# What does this recombinase surface ask of a minibinder?

Which part of the target does the binder cover? The target is a bacterial resolvase/invertase-type recombinase catalytic domain, and the binder is a 94-residue minibinder that sits against two target helices and the loops beside them.

Target sequence: MLEAMTKFGGYRVDYLHHGLEKDQKAFAFYLRAEIITGDSYSREAKRQLYTGLTIIKQHLEFNHLAGIYLDVDSLDNLNRPAYLQMKQDMLKGMFKRLFVLDERAVMGNPDADHDMLMLFIHTRGFELFTCKNGECLPLELLRVLEPLGV

Starting binder sequence: MDKKELKEALEKILEELKDPNLTAKEITEKGKEIIDLIKESGIDSKKLKILVDALDYLVTNYEPDDFTDQMLKLLKAIIKIMARIIINYKFKKQ

Computed backbone of the complex, before any changes:
């Protein structure tokens, strides 16, 4: 099942729970693996997916998970399909919290940092968060501003 | 406003933002102030444009009472960075 999720065209979106628009705990799981030599299938994407689902099961509340958004693509591609769909779904109000395994799924260059900052600004109550050592904490978006502030 | 006055205004904003008890209204007013100062500066910077777009959206589309603590921290950070960019651009060795 999970292996099949990573074979389709370098992206996948799975909707798990609907009707969460009033759920303040609603979140999505976004993950991104790098393309390896023209291969849209990625062992790294599978590893990230298993890791994230384990964290969700043990440290988050699965019934608040609206969907899983997976790209096998470069951070530089702001038009990668699952990322675009995730942003559209968030702006429609399906969820306001975004779980990532590592900030580098969505940030790490000026254009990606700016895109995430604008999403935070346009979405009231937006929270980007990760979980480390059993502790799930919001990522400080102020870190996106550090290269701008030198 | 002359160059000395601009620097003093920016440094005052930076000093005032150190106050942990600033209200959302006070922070918003400082945001509007620094936008005006940037217009006077004439600086053409991609970094500054990004920050101006973010700040302008926040002060225009949110009421002060609607800011979360994270949004207030972001607002303060944007204002601080804008002030430092202007100071470095206009007053660094030239």
């Amino acid at each position: 099942m999970l292996e099949a999720m990573t074979k389709f065209g370098g992206y996948r979106v799975d909707y798990l729970h609907h009707g969460l628009e009033k759920d303040q705990k609603a979140f999505a799981f976004y993950l991104r693996a790098e393309i390896i030599t023209g291969d849209s299938y990625s062992r790294e994407a599978k590893r990230q997916l298993y890791t994230g689902l384990t964290i969700i099961k043990q440290h988050l509340e699965f019934n608040h998970l609206a969907g899983i958004y997976l790209d096998v693509d470069s951070l530089d591609n702001l038009n990668r399909p699952a990322y675009l769909q995730m942003k559209q779904d968030m702006l429609k109000g399906m969820f306001k919290r975004l779980f990532v395994l590592d900030e580098r799924a969505v940030m790490g260059n000026p254009d990606a940092d700016h895109d995430m900052l604008m999403l935070f600004i346009h979405t009231r109550g937006f929270e980007l968060f990760t979980c480390k050592n059993g502790e799930c904490l919001p990522l400080e978006l102020l870190r996106v501003l550090e290269p701008l502030g030198v | 406003m002359d160059k000395k006055e601009l620097k003093e205004a920016l440094e005052k904003i930076l000093e005032e933002l150190k106050d942990p008890n600033l209200t959302a209204k006070e922070i918003t007013e400082k945001g509007k102030e620094i936008i005006d100062l940037i217009k006077e500066s004439g600086i053409d910077s991609k970094k500054l444009k990004i920050l101006v777009d973010a700040l302008d959206y926040l002060v225009t589309n949110y009421e002060p009472d609607d800011f979360t603590d994270q949004m207030l921290k972001l607002l303060k950070a944007i204002i601080k960075i804008m002030a430092r960019i202007i100071i470095n651009y206009k007053f660094k060795k030239q």

On the target, one helix offers H114, L117, M118, F120, I121 and H122, and runs into a loop with T123, R124, G125 and F126. A second helix offers L142, V144 and L145, with E140 just before it and P147, L148, G149 and V150 after it. The surface is largely greasy, with polar and charged spots at its edges. Below, every residue numbered 114 or higher is the target's, and every residue numbered 94 or lower is the binder's.

Every structure and binding effect described here is computed, not measured. Each variant is compared with the current lead, which at first is the starting design. That design has no dependable modelled placement on the target.

## 1. A54Y and I85H

A54 is in helix 3 and I85 in helix 4. With no reliable starting pose, their original contacts are unknown. Assuming the variant with both swaps were built, would it beat the current lead at binding the target?

Result: Most likely, yes; it is predicted to bind better, and it becomes the current lead. Y54 now hydrogen-bonds to H114 and packs against H114, L117, M118, I121 and L145, while H85 only grazes V150. Tyrosine probably helps by pairing a large ring with a polar hydroxyl, though the two swaps are not tested apart.

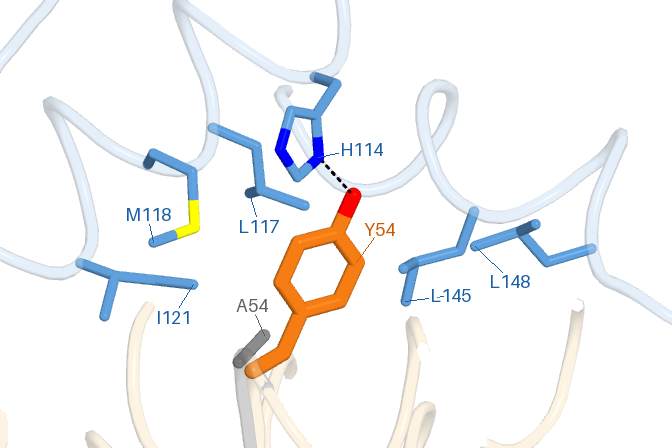
Close-up of A54Y near target residues H114, L117, M118, I121, L145 and L148, with the old side chain gray, the new one orange and the target's residues blue. Throughout, dashed lines are the polar contacts of just the one model drawn; the text counts only contacts that most of the models share.

## 2. M71Q

M71, in helix 4, lies against F120 and R124. Would the M71Q variant bind the target weaker than the current lead, or stronger?

Result: Weaker, most likely, so the lead stays. The prediction no longer settles on a trustworthy pose, so no new contacts can be read. As this is a single swap, the loss belongs to it. A likely reason is that glutamine is more polar than methionine and suits the ring of F120 less well.

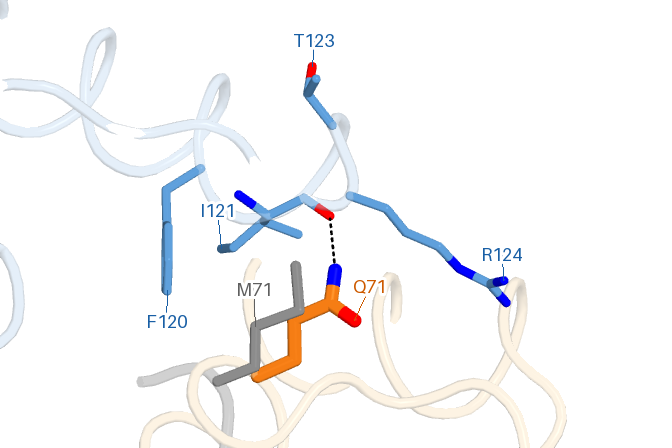
Close-up of M71Q near target residues F120, I121, T123 and R124.

## 3. Y54W, Y57F and N88F

In helix 3, Y54 hydrogen-bonds to H114 and packs against H114, L117, M118, I121 and L145, while Y57 rests on I121 and H122. In helix 4, N88 just reaches V150. Kindly say what you would expect the three swaps together to do to the strength of binding, if anything.

Result: Probably weaken it, and by a large margin; the lead is unchanged. The modelled complex loses its reliable placement. Both tyrosine hydroxyls are gone, which may matter beside two histidines, but the blame cannot be divided among the three swaps.

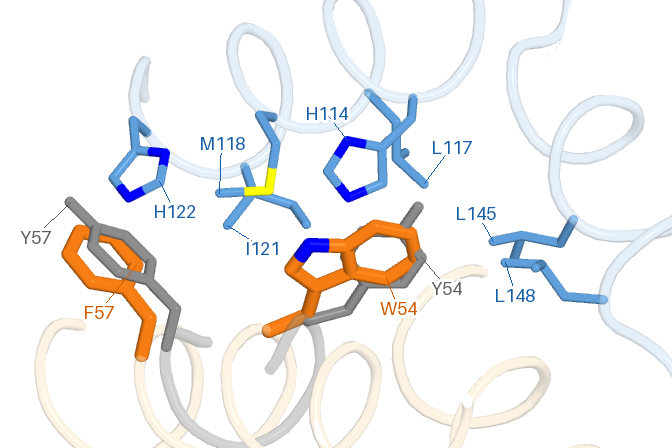
Close-up of Y54W and Y57F near target residues H114, L117, M118, I121, H122, L145 and L148.

## 4. D66K, K73M and L74F

D66, in a loop, lightly touches R124. K73, in helix 4, grazes L142, and its neighbor L74 packs against L117, F120, I121, L142 and L145. Assuming this variant were built, would it beat the current lead at binding the target?

Result: Probably not; it is predicted to fall short, and the lead stands. No confident arrangement remains to inspect. One plausible cost is D66K, which puts a positive charge near the positive R124, but the other swaps may share the blame.

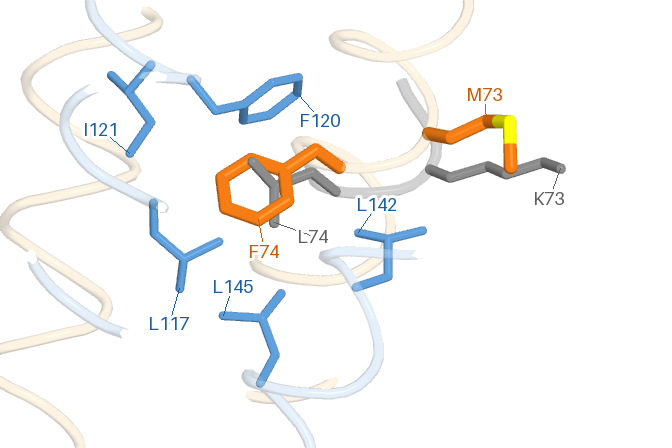
Close-up of L74F and K73M near target residues L117, F120, I121, L142 and L145.

## 5. L58V and L74F

L58, in helix 3, packs against I121. L74 fills the greasy patch formed by L117, F120, I121, L142 and L145. Would the variant with both swaps bind the target weaker than the current lead, or stronger?

Result: Weaker, most likely, and the lead is kept. V58 still meets I121, and F74 still meets all five of its old partners. Elsewhere, K47 loses its packing on L148 and Y54 its packing on L145. The changed side chains may disturb their surroundings, but the contacts do not show which one is responsible.

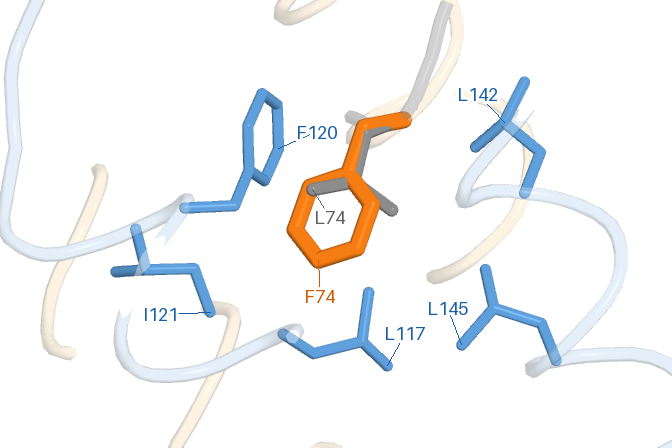
Close-up of L74F near target residues L117, F120, I121, L142 and L145.

## 6. L51A, Y57F and Q70D

L51 and Y57 are in helix 3, the first against L148 and the second against I121 and H122. Q70, in helix 4, packs against F120. Kindly say what you would expect these swaps to do to the strength of binding, if anything.

Result: Probably weaken it greatly, so the lead does not change. The model offers no firm pose. Alanine is much smaller than leucine and probably covers less of L148, yet the three effects remain tangled.

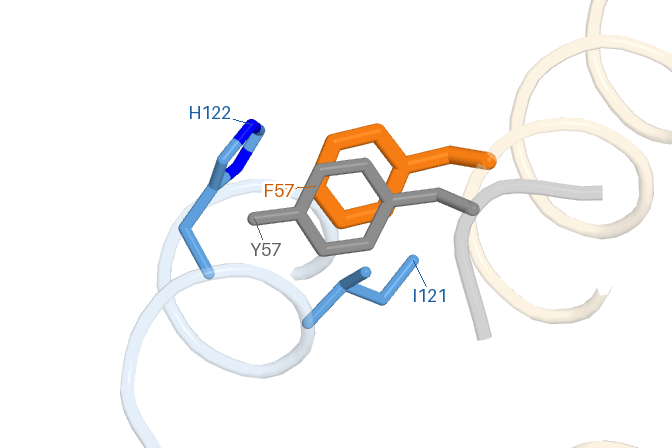
Close-up of Y57F near target residues I121 and H122.

## 7. Y57H

Y57, in helix 3, packs against I121 and H122. Assuming the Y57H variant were built, would it beat the current lead at binding the target?

Result: Most likely, yes; binding is predicted to improve, and this variant is the new lead. H57 packs against M118 and H122, giving up I121. With only one swap made, the gain is its own. A smaller, more polar ring may simply suit this spot beside H122 better.

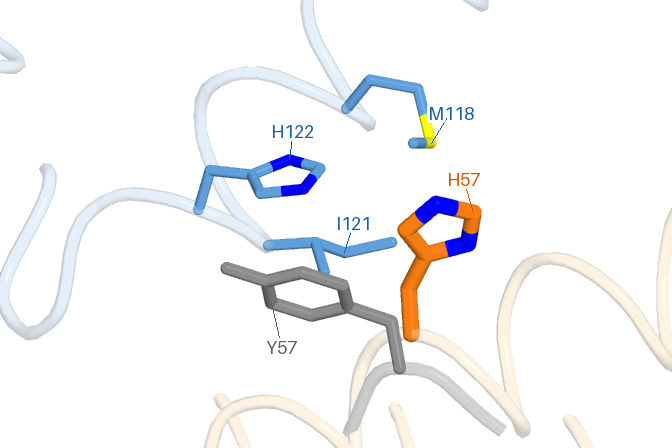
Close-up of Y57H near target residues M118, I121 and H122.

## 8. Y54F and D66E

Y54, in helix 3, hydrogen-bonds to H114 and packs against H114, L117, M118, I121 and L145. D66, in the loop, makes a hydrogen bond to R124 through its own backbone. Would this variant bind the target weaker than the current lead, or stronger?

Result: Weaker, most likely, and by a wide margin; the lead holds. The predicted pose is no longer dependable. Phenylalanine keeps the ring but lacks the hydroxyl, so its side chain cannot replace the bond to H114. That probably hurts, though D66E may contribute.

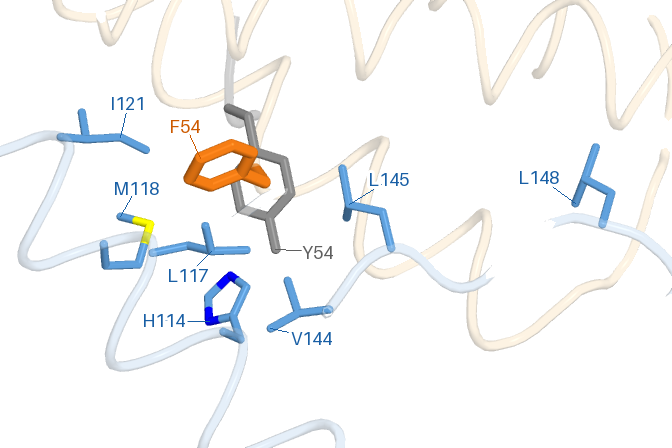
Close-up of Y54F near target residues H114, L117, M118, I121, V144, L145 and L148.

## 9. L51R, M71Q and L74F

L51, in helix 3, packs against L148. In helix 4, M71 covers F120 and R124, and L74 sits among L117, F120, I121, L142 and L145. Kindly say what you would expect the three swaps to do to the strength of binding, if anything.

Result: Probably weaken it severely, leaving the lead in place. No believable set of contacts survives. L51R sets a charged side chain where a greasy one met L148, a likely penalty, but M71Q already looks harmful alone and L74F is not isolated.

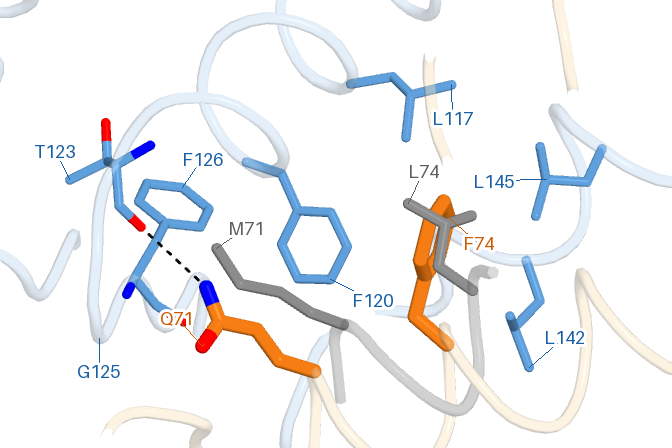
Close-up of L74F and M71Q near target residues L117, F120, T123, G125, F126, L142 and L145.

## 10. Y62W, D66Q and N88A

Y62, in the loop after helix 3, hydrogen-bonds to the backbone of I121 and R124 and packs against both residues. D66 bonds to R124 through its backbone, and N88, in helix 4, packs against V150. Assuming this variant were built, would it beat the current lead at binding the target?

Result: Most likely, yes; it is expected to bind better and takes over as the lead. W62 keeps a hydrogen bond to the backbone of I121 and now packs against H122, T123 and R124. Q66 retains the backbone bond, and A88 only skims V150. Tryptophan's larger aromatic surface may help, but the gain belongs to the trio.

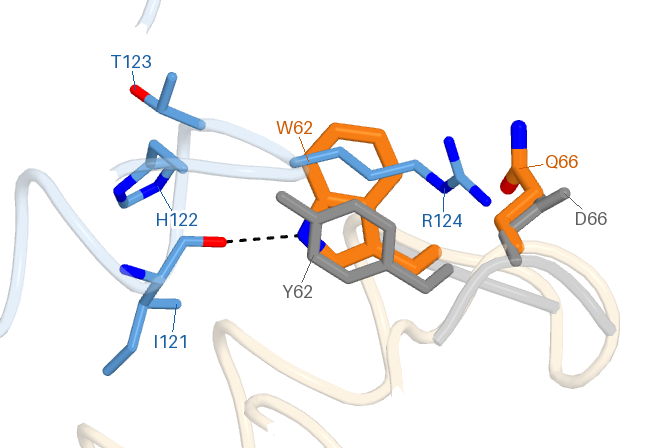
Close-up of Y62W and D66Q near target residues I121, H122, T123 and R124.

## 11. Y54L and A77V

Y54 still bonds to H114 and packs against H114, L117, M118, I121 and L145. A77, in helix 4, lightly touches L142 and L145. Would the variant with both swaps bind the target weaker than the current lead, or stronger?

Result: Weaker, most likely, and far weaker; the lead remains. L54 keeps its packing except on L145, which V77 now covers, and D53 picks up a bond to H114. However, K47 loses its bond to the backbone of P147, W62 leaves T123 and L74 leaves L117. Leucine has neither tyrosine's ring nor its hydroxyl, a probable part of the loss.

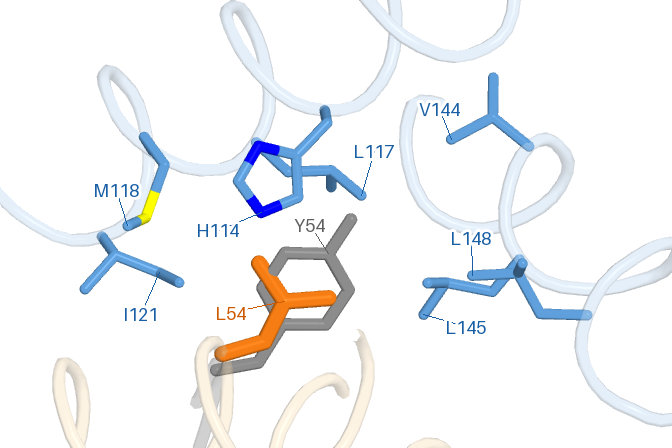
Close-up of Y54L near target residues H114, L117, M118, I121, V144, L145 and L148.

## 12. Q66D, L74I and I81L

Q66 holds R124 through a backbone hydrogen bond. In helix 4, L74 packs against L117, F120, I121, L142 and L145, and I81 against L145. Kindly say what you would expect the three swaps to do to the strength of binding, if anything.

Result: Probably weaken it, so the lead is retained. D66 forms a salt bridge with R124, and Q70 gains contacts with L141, including a bond to its backbone. Yet I74 trades I121 and L145 for L141, L81 has only light contacts with L145, L148 and G149, and T68 and M71 both leave R124. The new salt bridge apparently does not make up for the lost packing.

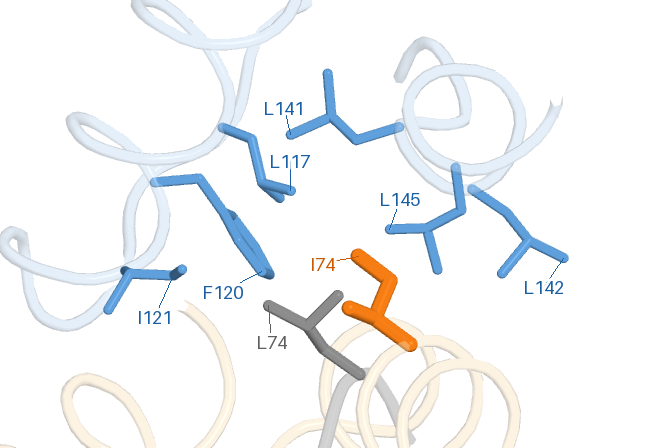
Close-up of L74I near target residues L117, F120, I121, L141, L142 and L145.

## 13. K47H and M71F

K47, in helix 3, hydrogen-bonds to the backbone of P147 and packs against L148. M71, in helix 4, covers F120 and R124. Assuming this variant were built, would it beat the current lead at binding the target?

Result: Probably not; it is predicted to fall far short, and the lead stays put. The modelled placement cannot be trusted. Histidine is shorter than lysine and may not reach P147 as well, but M71F could be equally to blame.

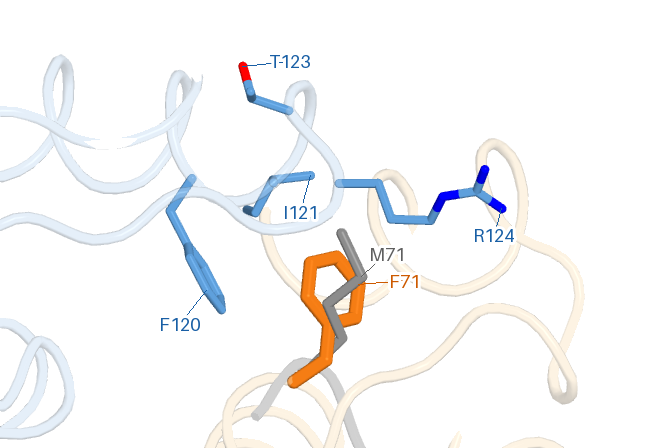
Close-up of M71F near target residues F120, I121, T123 and R124.

## 14. I81L and R84K

Both positions are in helix 4. I81 packs against L145, while R84 has no lasting contact with the target. Would this variant bind the target weaker than the current lead, or stronger?

Result: Stronger, most likely, and it becomes the new lead. L81 still packs against L145, K84 brushes V150, and K47 gains a hydrogen bond to the backbone of G149. Both swaps are conservative, one greasy for greasy and one positive for positive. The extra K47 bond may help, but neither swap can claim the gain alone.

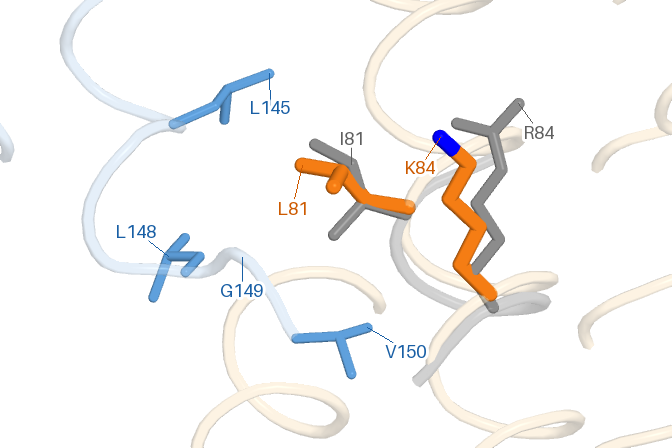
Close-up of I81L and R84K near target residues L145, L148, G149 and V150.

## 15. Q66E and K73F

Q66 makes its backbone bond to R124. K73, in helix 4, forms a salt bridge with E140 and packs against L142. Kindly say what you would expect the two swaps to do to the strength of binding, if anything.

Result: Probably weaken it by a large amount; the lead survives. No secure pose emerges. Phenylalanine carries no charge, so it cannot keep the salt bridge with E140, a likely but unisolated cause.

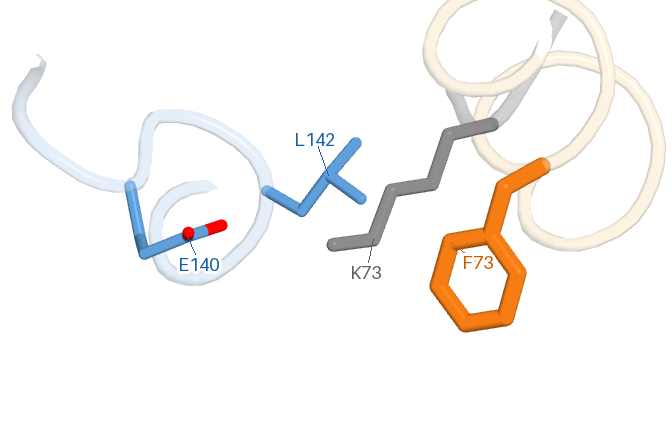
Close-up of K73F near target residues E140 and L142.

## 16. Q66D, L74I and A88V

Q66 bonds to R124 through its backbone, L74 fills the patch of L117, F120, I121, L142 and L145, and A88 skims V150. Assuming this variant were built, would it beat the current lead at binding the target?

Result: Probably not; it is expected to be much weaker, and the lead is untouched. D66 gains a salt bridge with R124, V88 packs against V150, H57 reaches I121 and Q70 contacts L141. Against that, I74 loses I121 and L145, N61 loses its bond to H122, W62 leaves H122 and M71 leaves R124. Isoleucine's different shape may fit the patch poorly.

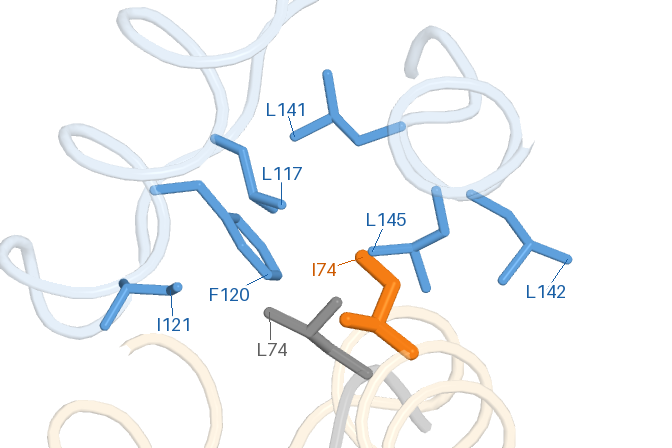
Close-up of L74I near target residues L117, F120, I121, L141, L142 and L145.

## 17. K30L, Q66D and M71Q

K30, in helix 2, has no steady contact with the target. Q66 makes its backbone bond to R124, and M71 packs against F120 and R124. Would this variant bind the target weaker than the current lead, or stronger?

Result: Weaker, most likely, by a large margin, and the lead persists. L30 still makes no steady contact, D66 forms a salt bridge with R124, and Q71 keeps F120 but loses R124. Glutamine's polarity again looks like a poor match here, though the other swaps may add to the loss.

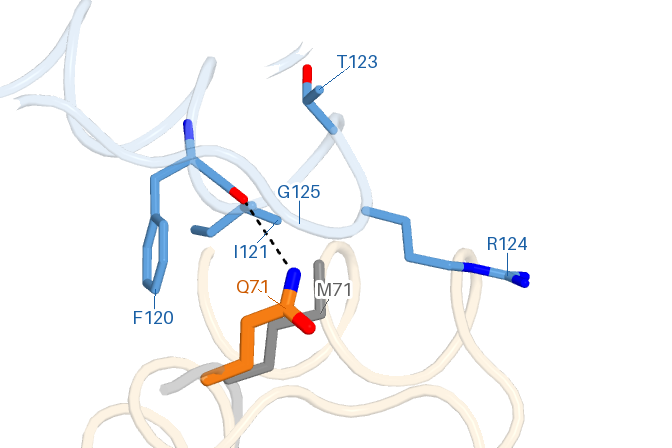
Close-up of M71Q near target residues F120, I121, T123, R124 and G125.

## 18. D56S and M71Q

D56, in helix 3, has no steady contact with the target, and M71 packs against F120 and R124. Kindly say what you would expect the two swaps to do to the strength of binding, if anything.

Result: Probably weaken it greatly, so the lead is not replaced. S56 also stays clear of the target. Q71 packs against F120 and gains hydrogen bonds to the backbone of F120 and T123, but loses R124. The contacts alone do not explain so large a drop.

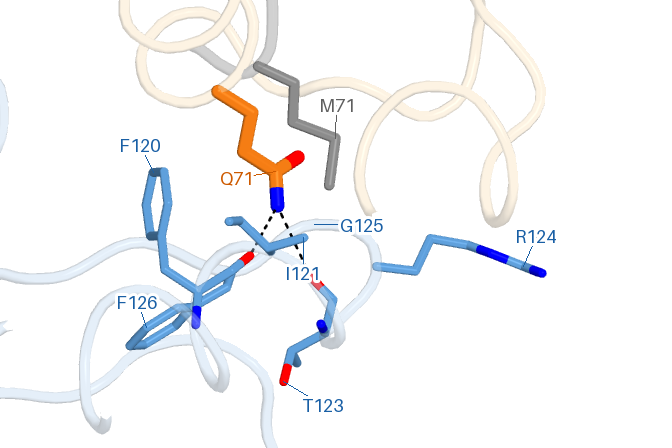
Close-up of M71Q near target residues F120, I121, T123, R124, G125 and F126.

## Which design comes out best?

The best design is the lead set by I81L and R84K, which also carries A54Y, I85H, Y57H, Y62W, D66Q and N88A. It is predicted to bind far better than the starting design, with a confident modelled interface.

Final binder sequence: MDKKELKEALEKILEELKDPNLTAKEITEKGKEIIDLIKESGIDSKKLKILVDYLDHLVTNWEPDQFTDQMLKLLKAIIKLMAKHIIAYKFKKQ

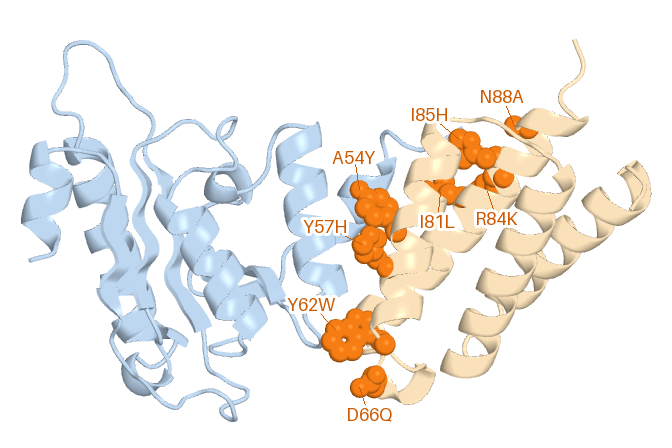
The whole final complex, with the target pale blue, the binder pale orange and the side chains that differ from the start shown as orange spheres.

## What does this target want from a binder?

What belongs at the center? The predictions favor greasy side chains facing the target's greasy patch: L74 against L117, F120, I121, L142 and L145, with L58, I78 and L81 alongside, and I50 and L51 against L148. Every variant that changes L74 or L51 is predicted to lose, though always with other swaps present.

Which positions need more than grease? Position 54 favors tyrosine, whose ring packs widely while its hydroxyl can serve H114; tryptophan, phenylalanine and leucine all appear in losing combinations. Position 57 favors histidine beside M118 and H122, the clearest gain because it is tested alone. Position 62 does well with tryptophan near H122, T123 and R124, although that swap arrives with two others.

What suits the edges? Lysine at 47 reaches the backbone of P147 and G149, and lysine at 73 pairs with E140. Methionine at 71 covers F120 and R124; glutamine there is predicted to be worse alone and in every combination tried, even when it gains hydrogen bonds.

What should be avoided? The predictions argue against polar replacements at 71 and against giving up the lysines at 47 and 73, with less certainty for the lysines. They also caution against chasing a salt bridge to R124 through aspartate at 66: it forms in three variants, and all three are predicted to lose, though never with that swap alone. A new contact is worth little if the packing around it slips.